Researcher: The target is an OmpR/PhoB-type domain-containing protein from Blautia.

Target sequence: MKDRRRCFGKMQMEEKQHLLIRKGREVRIGPYEFEVLFYMLEHIGAVVSREEINEALPSRKRDGGRNVDSHIKNLRRRLDMHDVILSVRSVGYRIDEEKFYRKVTGKDF

Starting minibinder: SREELEEALRRLEEFQDELPRVNRENAEEFAERLLEVVERFNVDRKLERMLEKYRRILESPDNEESEEDIVAELAYFVGMMIAKVEQAMQ

A model of the two together, with the target as the first chain:
């Protein structure tokens, strides 16, 4: 299986190892949180439903979308991304592209 | 086409692998080569325009960005372009 690597500003992700690095330091997140984040970044800017997120996880555990809210809560907290990972009422979640840019590059408009 | 998207992805991943070697002296050349790939494969017009604008900023002798911030900006473009290609390939 190919080990996909992603660099977004000062953030780096390695899919096979569920490794997340920010500003050169490893950031601890759960394996499911990593998979959710990776999927949402592939669809950055787009609204993704709980069901879409759950179905996209390569892990075997699925809960009909109920645990997705908990994963999002953990991601927001552990990455300080409450202003980046946004809820879309009655639809799902999205990563705001401009706010993500600012968070991972440290640049302002 | 699928074949063109796969080629674009391969090239973009090479840029990603080069990021650790980017520095103040080679950043503009890196951006120019990346821009050529984005234009050739029509990856994303918004990102293309943003990168073109940033290349001109890198060209300016008045650019006061740190090397770390320059690399972070270029890493952002590479990562986002890969994401757009992968999204198109789904």
């Amino acid at each position: 299986m190919k080990d996909r690597r992603r660099c977004f500003g000062k953030m780096q992700m390695e899919e096979k190892q569920h490794l997340l690095i920010r500003k050169g330091r490893e950031v601890r997140i759960g394996p499911y949180e990593f998979e959710v984040l990776f999927y949402m970044l592939e669809h950055i800017g787009a609204v993704v439903s709980r069901e879409e997120i759950n179905e996209a996880l390569p892990s075997r555990k699925r809960d009909g979308g109920r645990n997705v809210d908990s994963h999002i809560k953990n991601l927001r907290r552990r990455l300080d991304m409450h202003d980046v990972i946004l809820s879309v009422r009655s639809v799902g979640y999205r990563i705001d592209e401009e706010k993500f840019y600012r968070k991972v590059t440290g640049k302002d408009f | 086409s699928r074949e063109e998207l796969e080629e674009a992805l391969r090239r973009l991943e090479e840029f990603q692998d080069e990021l650790p070697r980017v520095n103040r002296e080679n950043a503009e050349e890196f951006a120019e080569r990346l821009l050529e790939v984005v234009e050739r494969f029509n990856v994303d017009r918004k990102l293309e325009r943003m990168l073109e604008k940033y290349r001109r900023i890198l060209e300016s002798p008045d650019n006061e960005e740190s090397e770390e911030d320059i690399v972070a900006e270029l890493a952002y473009f590479v990562g986002m372009m890969i994401a757009k290609v992968e999204q198109a390939m789904q």

Modeller: The structures and binding outcomes here are all computed, with no measurements behind them.

Researcher: What does I82L do in the binder's helix 4?

Modeller: The variant is predicted to bind more weakly and is dropped. Both isoleucine and leucine rest against target Arg6, so the contacts don't explain the difference.

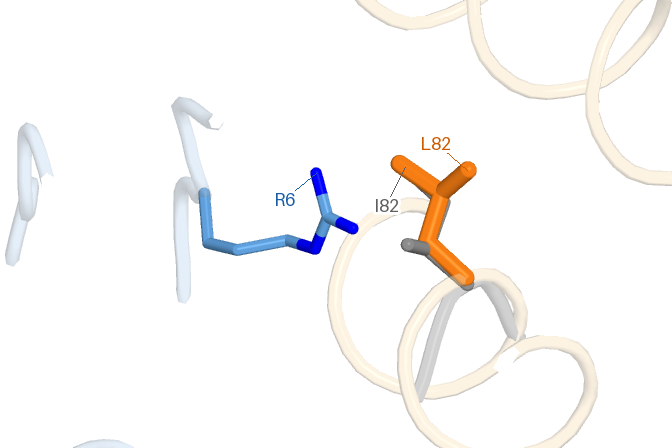
I82L beside target Arg6, with the old side chain gray, the new one orange and the target blue. Here and below, any dashes link polar atoms that lie close in one sampled model; a bond that most other predictions lack is treated as absent in the text.

Researcher: And E73V, in the same helix?

Modeller: It is predicted to bind more tightly and becomes the parent sequence. Glu73 hydrogen-bonds to target Tyr101 and forms a salt bridge with target Lys107, whereas valine only grazes these and target Thr105. Those polar contacts appear dispensable, though the reason for the gain is unclear.

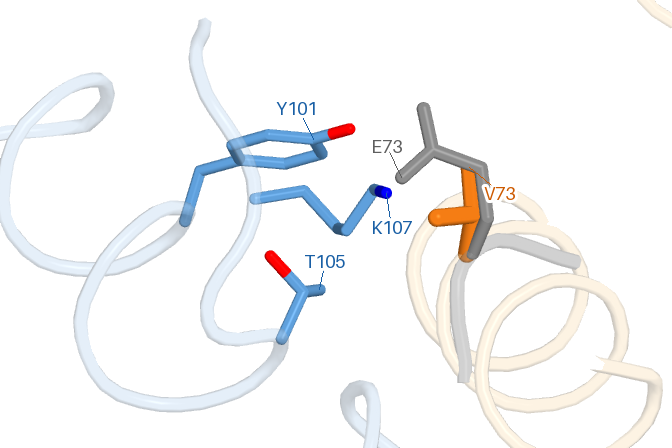
E73V with target Tyr101, Thr105 and Lys107.

Researcher: What about A75S/Y76F, further along?

Modeller: This variant is predicted to bind better, and both changes are kept. Ser75 lies against target Gly9, as alanine does, but adds a hydrogen bond to its backbone. Phe76 lacks tyrosine's hydroxyl and covers the same largely nonpolar target patch of Phe100, Tyr101, Val104 and Thr105. Elsewhere, binder Lys84 gains a salt bridge to target Glu97, while binder Leu19 leaves target Cys7. Neither change can be credited alone.

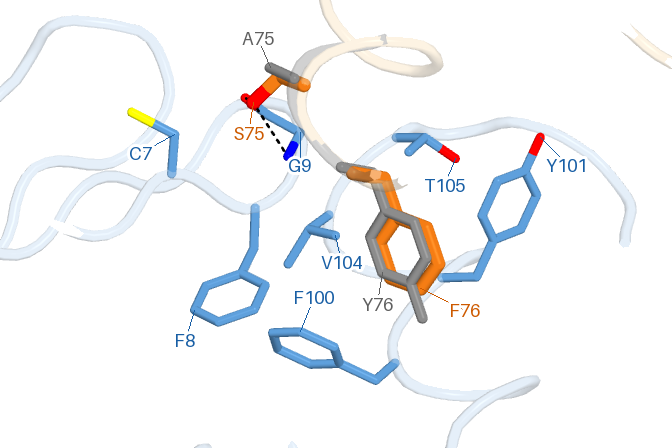
A75S/Y76F with target Gly9, Phe100, Tyr101, Val104 and Thr105.

Researcher: How does K46H/F76E fare, in helices 3 and 4?

Modeller: It is far less likely to bind, by the model, and is discarded. In the parent sequence, Lys46 just brushes target Glu97, while Phe76 covers the nonpolar patch. The variant cannot be placed reliably. Putting a carboxylate on that patch is a plausible cause, though the changes aren't separated.

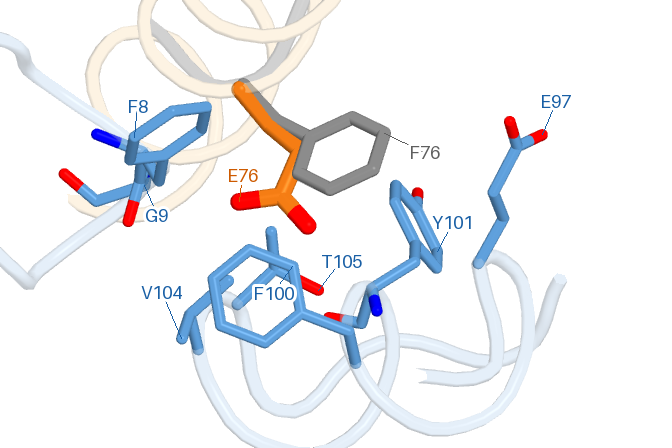
F76E laid onto the parent sequence's pose, near target Phe100, Tyr101, Val104 and Thr105.

Researcher: And F76T/G79Y, both in helix 4?

Modeller: Predicted binding is about the same, so the parent sequence stays. The pose shifts: Thr76 trades the nonpolar patch for contact with target Phe8 and a hydrogen bond to the target Gly9 backbone. Tyr79 lies along target Arg6, Cys7 and Phe8, where glycine makes little contact. The new ring may compensate for the lost one.

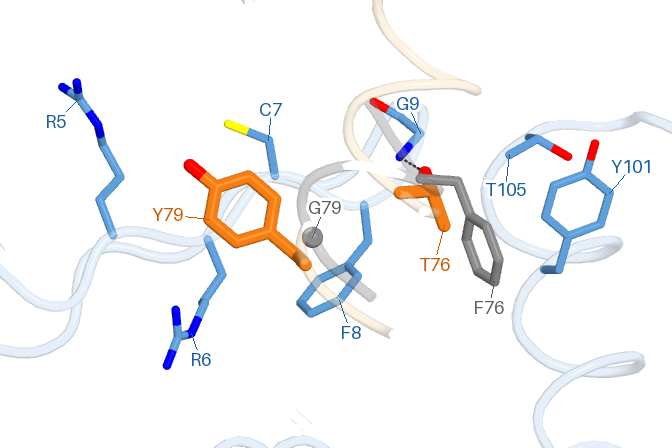
F76T/G79Y with target Arg6, Cys7, Phe8, Gly9 and Tyr101.

Researcher: What comes of E13Q/I82R, in helices 1 and 4?

Modeller: The pair is predicted to bind much more weakly and is not kept. Gln13 loses glutamate's salt bridge to target Arg6. Arg82 replaces isoleucine's packing against that arginine with a hydrogen bond to the target Arg5 backbone, and binder Asp17 loses its salt bridge to that residue. Both changes make the binder more positive beside a basic stretch, which probably hurts.

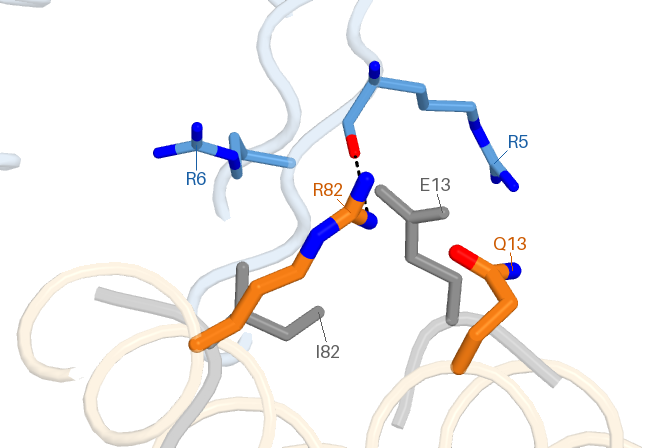
E13Q/I82R with target Arg5 and Arg6.

Researcher: What about E39R, in helix 2?

Modeller: It is about level by the score and is not adopted. Neither side chain has a lasting contact with the target, consistent with the charge reversal mattering little.

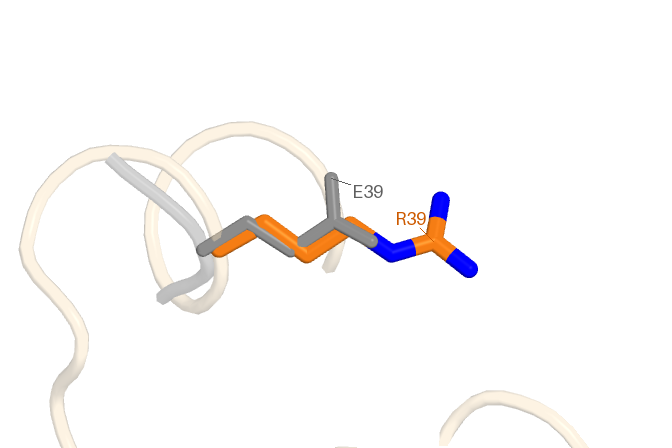
E39R, with no target residue close enough to draw.

Researcher: And V73I/G79K, in helix 4?

Modeller: That variant is predicted to bind far worse, so the parent sequence stands. Val73 and Gly79 touch the target only lightly, and their replacements yield no dependable pose. Lysine may be unwelcome near the target's arginines, but this pair cannot establish that.

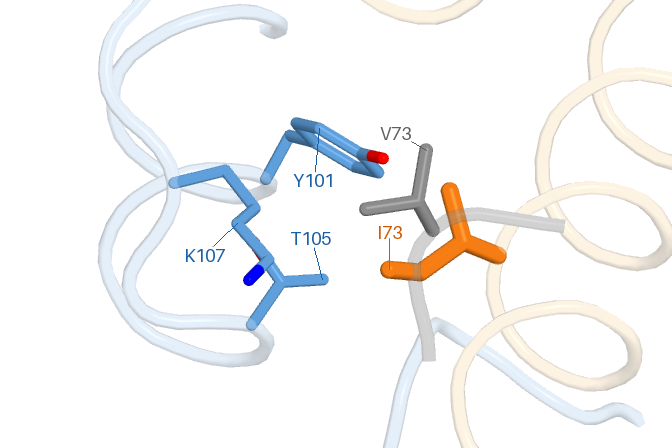
V73I with target Tyr101, Thr105 and Lys107.

Researcher: What happens on reverting position 73 with V73E?

Modeller: Predicted binding hardly moves, and valine stays. Glutamate replaces valine's glancing contacts with the original hydrogen bond to target Tyr101 and salt bridge to target Lys107. Valine's earlier advantage may therefore depend on its neighbours, which now differ.

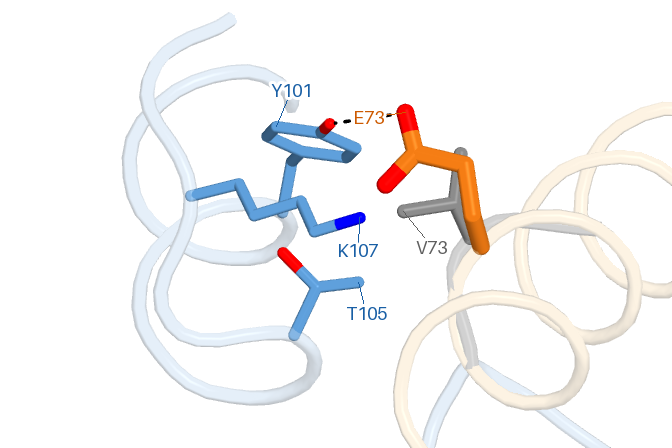
V73E with target Tyr101, Thr105 and Lys107.

Researcher: How about D69Y/K84Y, toward opposite ends of helix 4?

Modeller: It is inferior by the score and is set aside. Tyr69 lies against target Gly106 and Lys107 but gives up aspartate's salt bridge to target Lys10. Tyr84 hydrogen-bonds to target Glu97 in place of lysine's salt bridge. The rings apparently don't repay the lost charge pairs.

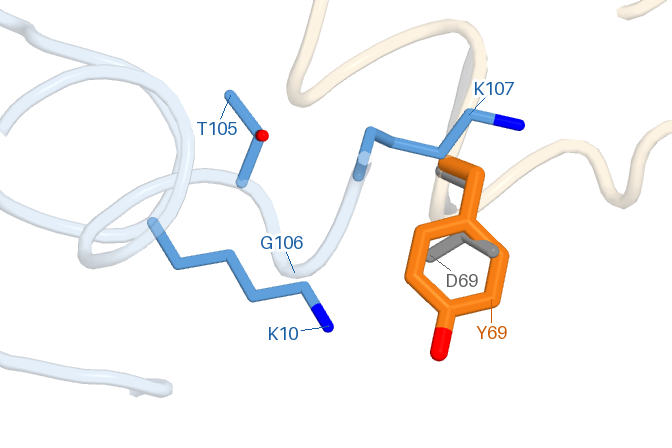
D69Y with target Lys10, Thr105, Gly106 and Lys107.

Researcher: And G79K alone?

Modeller: By the model, it is far less likely to bind, so glycine remains. Gly79 skims target Cys7 and Phe8, while lysine leaves no credible pose, enough to account for the V73I/G79K result. Since tyrosine is tolerated alongside F76T, positive charge near the target's arginines may matter more than size alone.

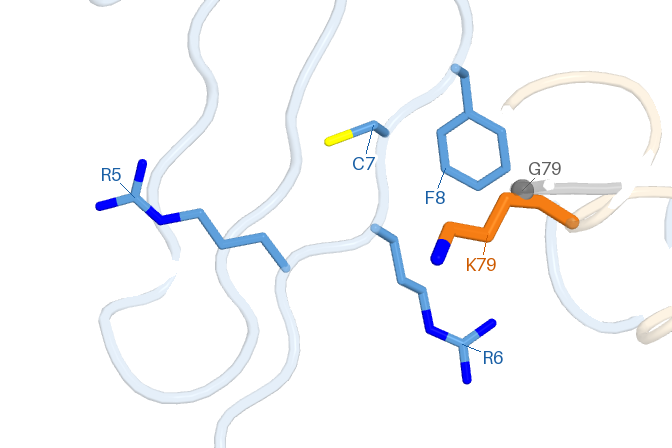
G79K with target Arg5, Arg6, Cys7 and Phe8.

Researcher: What does A83Y/E86K do, late in helix 4?

Modeller: It is predicted to bind much worse and is rejected. In the parent sequence, Ala83 grazes target Leu41, Glu42 and Ile44, and Glu86 forms salt bridges with target Arg4 and Arg6. The variant's placement is uncertain. Tyrosine could crowd the site, lysine could repel the arginines, or both.

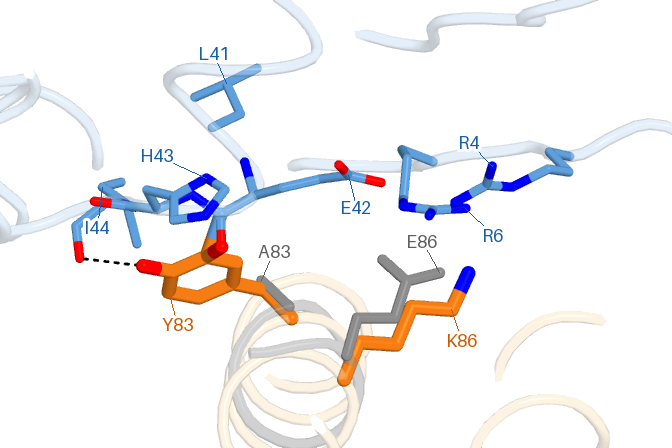
A83Y/E86K with target Arg4, Arg6, Leu41, Glu42 and Ile44.

Researcher: And A83V?

Modeller: This one is predicted to bind more tightly and becomes the parent sequence. Valine settles against target Phe8 and Glu42, probably filling space that alanine leaves open. Binder Met80 also gains contact with target Phe8 and Phe100, and binder Gly79 forms a backbone-to-backbone hydrogen bond with target Cys7, although binder Glu13 loses its bridge to target Arg6.

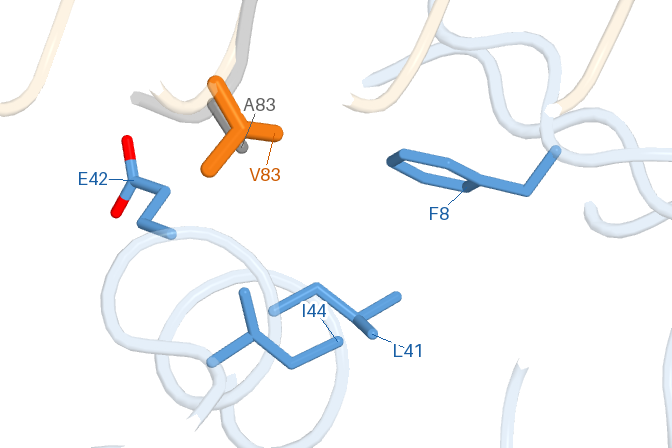
A83V with target Phe8, Leu41, Glu42 and Ile44.

Researcher: What about K46E, in helix 3?

Modeller: It is predicted to bind about equally well, and lysine is retained. Neither residue engages the target consistently in this background.

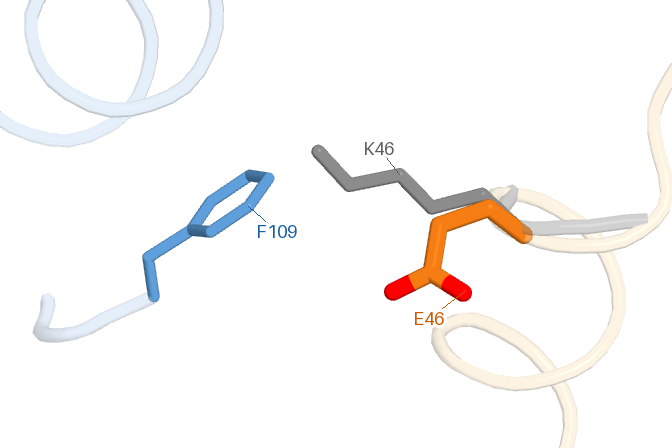
K46E with target Phe109.

Researcher: And L5A/E67L, in helices 1 and 4?

Modeller: The variant is superior by the score, and both changes carry forward. Neither position has a steady target contact before or after. Elsewhere, binder Asp69 loses its bridge to target Lys10, and binder Asp44 approaches the like-charged target Glu97. The contacts don't explain this gain.

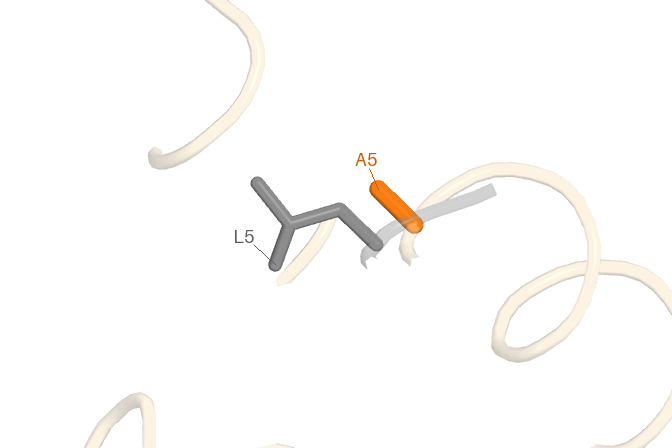
L5A, with no target residue close enough to draw.

Researcher: How does V73F/E86Q fare, in helix 4?

Modeller: It is predicted to bind far more weakly and is dropped. Position 73 moves its packing from target Lys107 to target Tyr101. Gln86 hydrogen-bonds to target Arg6 in place of the salt bridges to target Arg4 and Arg6, and binder Gly79 loses its backbone bond. Removing the negative charge is a likely contributor, though phenylalanine may share the blame.

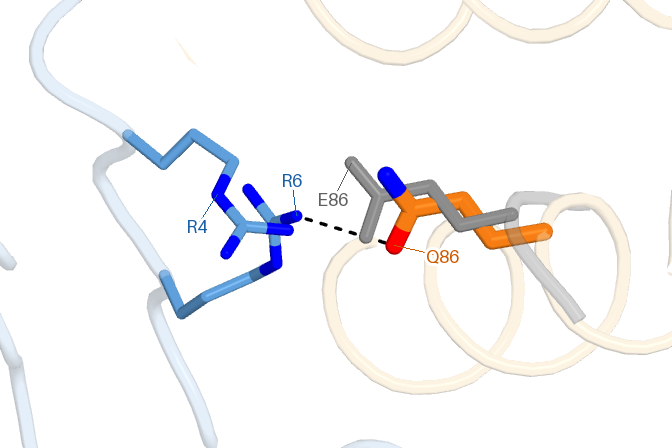
E86Q with target Arg4 and Arg6.

Researcher: And L47H, in helix 3?

Modeller: Predicted binding is essentially unchanged, so leucine stays. Histidine touches and hydrogen-bonds to target Glu97, which leucine scarcely reaches. However, binder Gly79 loses its bond to target Cys7 and binder Met80 leaves target Phe100, perhaps cancelling the benefit.

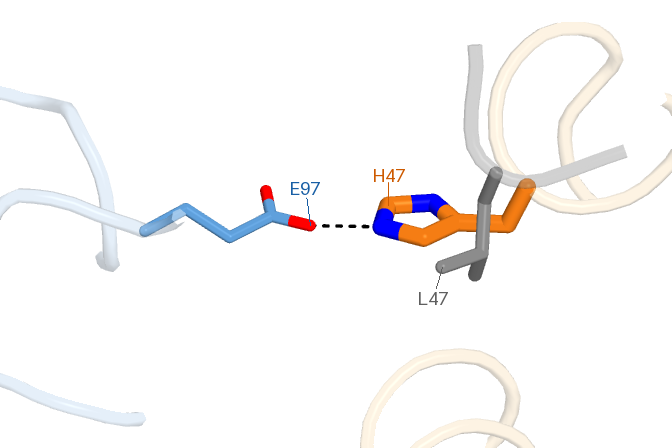
L47H with target Glu97.

Researcher: Which design is best overall?

Modeller: The one carrying L5A/E67L/E73V/A75S/Y76F/A83V. It is predicted to bind far better than the start, with a confidently modelled interface.

Final sequence: SREEAEEALRRLEEFQDELPRVNRENAEEFAERLLEVVERFNVDRKLERMLEKYRRILESPDNEESLEDIVAVLSFFVGMMIVKVEQAMQ

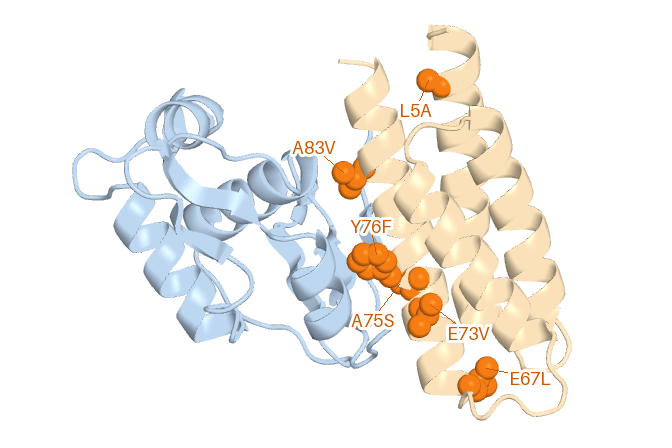
The final complex, with the target pale blue, the binder pale orange and side chains that differ from the start as orange spheres.

Researcher: What does this target want from a binder?

Modeller: The predictions favor an interface carried by helix 4, with a nonpolar centre. Binder Phe76 covers the target patch around Phe100 and Tyr101, while binder Met80 and a compact Val83 meet target Phe8. Binder Ser75 and Gly79 hydrogen-bond to the target backbone at Gly9 and Cys7, and isoleucine is preferred to leucine at binder position 82.

Around that centre, they favor complementary charges: binder Glu13 and Glu86 toward the target's basic N-terminal stretch, binder Asp69 toward its lysines, and binder Lys84 toward target Glu97. Binder position 73 accepts valine or glutamate.

The clearest thing to avoid in the binder is lysine at 79. Paired changes also argue, less directly, against glutamate at 76, arginine at 82, tyrosine at 83, and removing the charges at 13, 69, 84 or 86.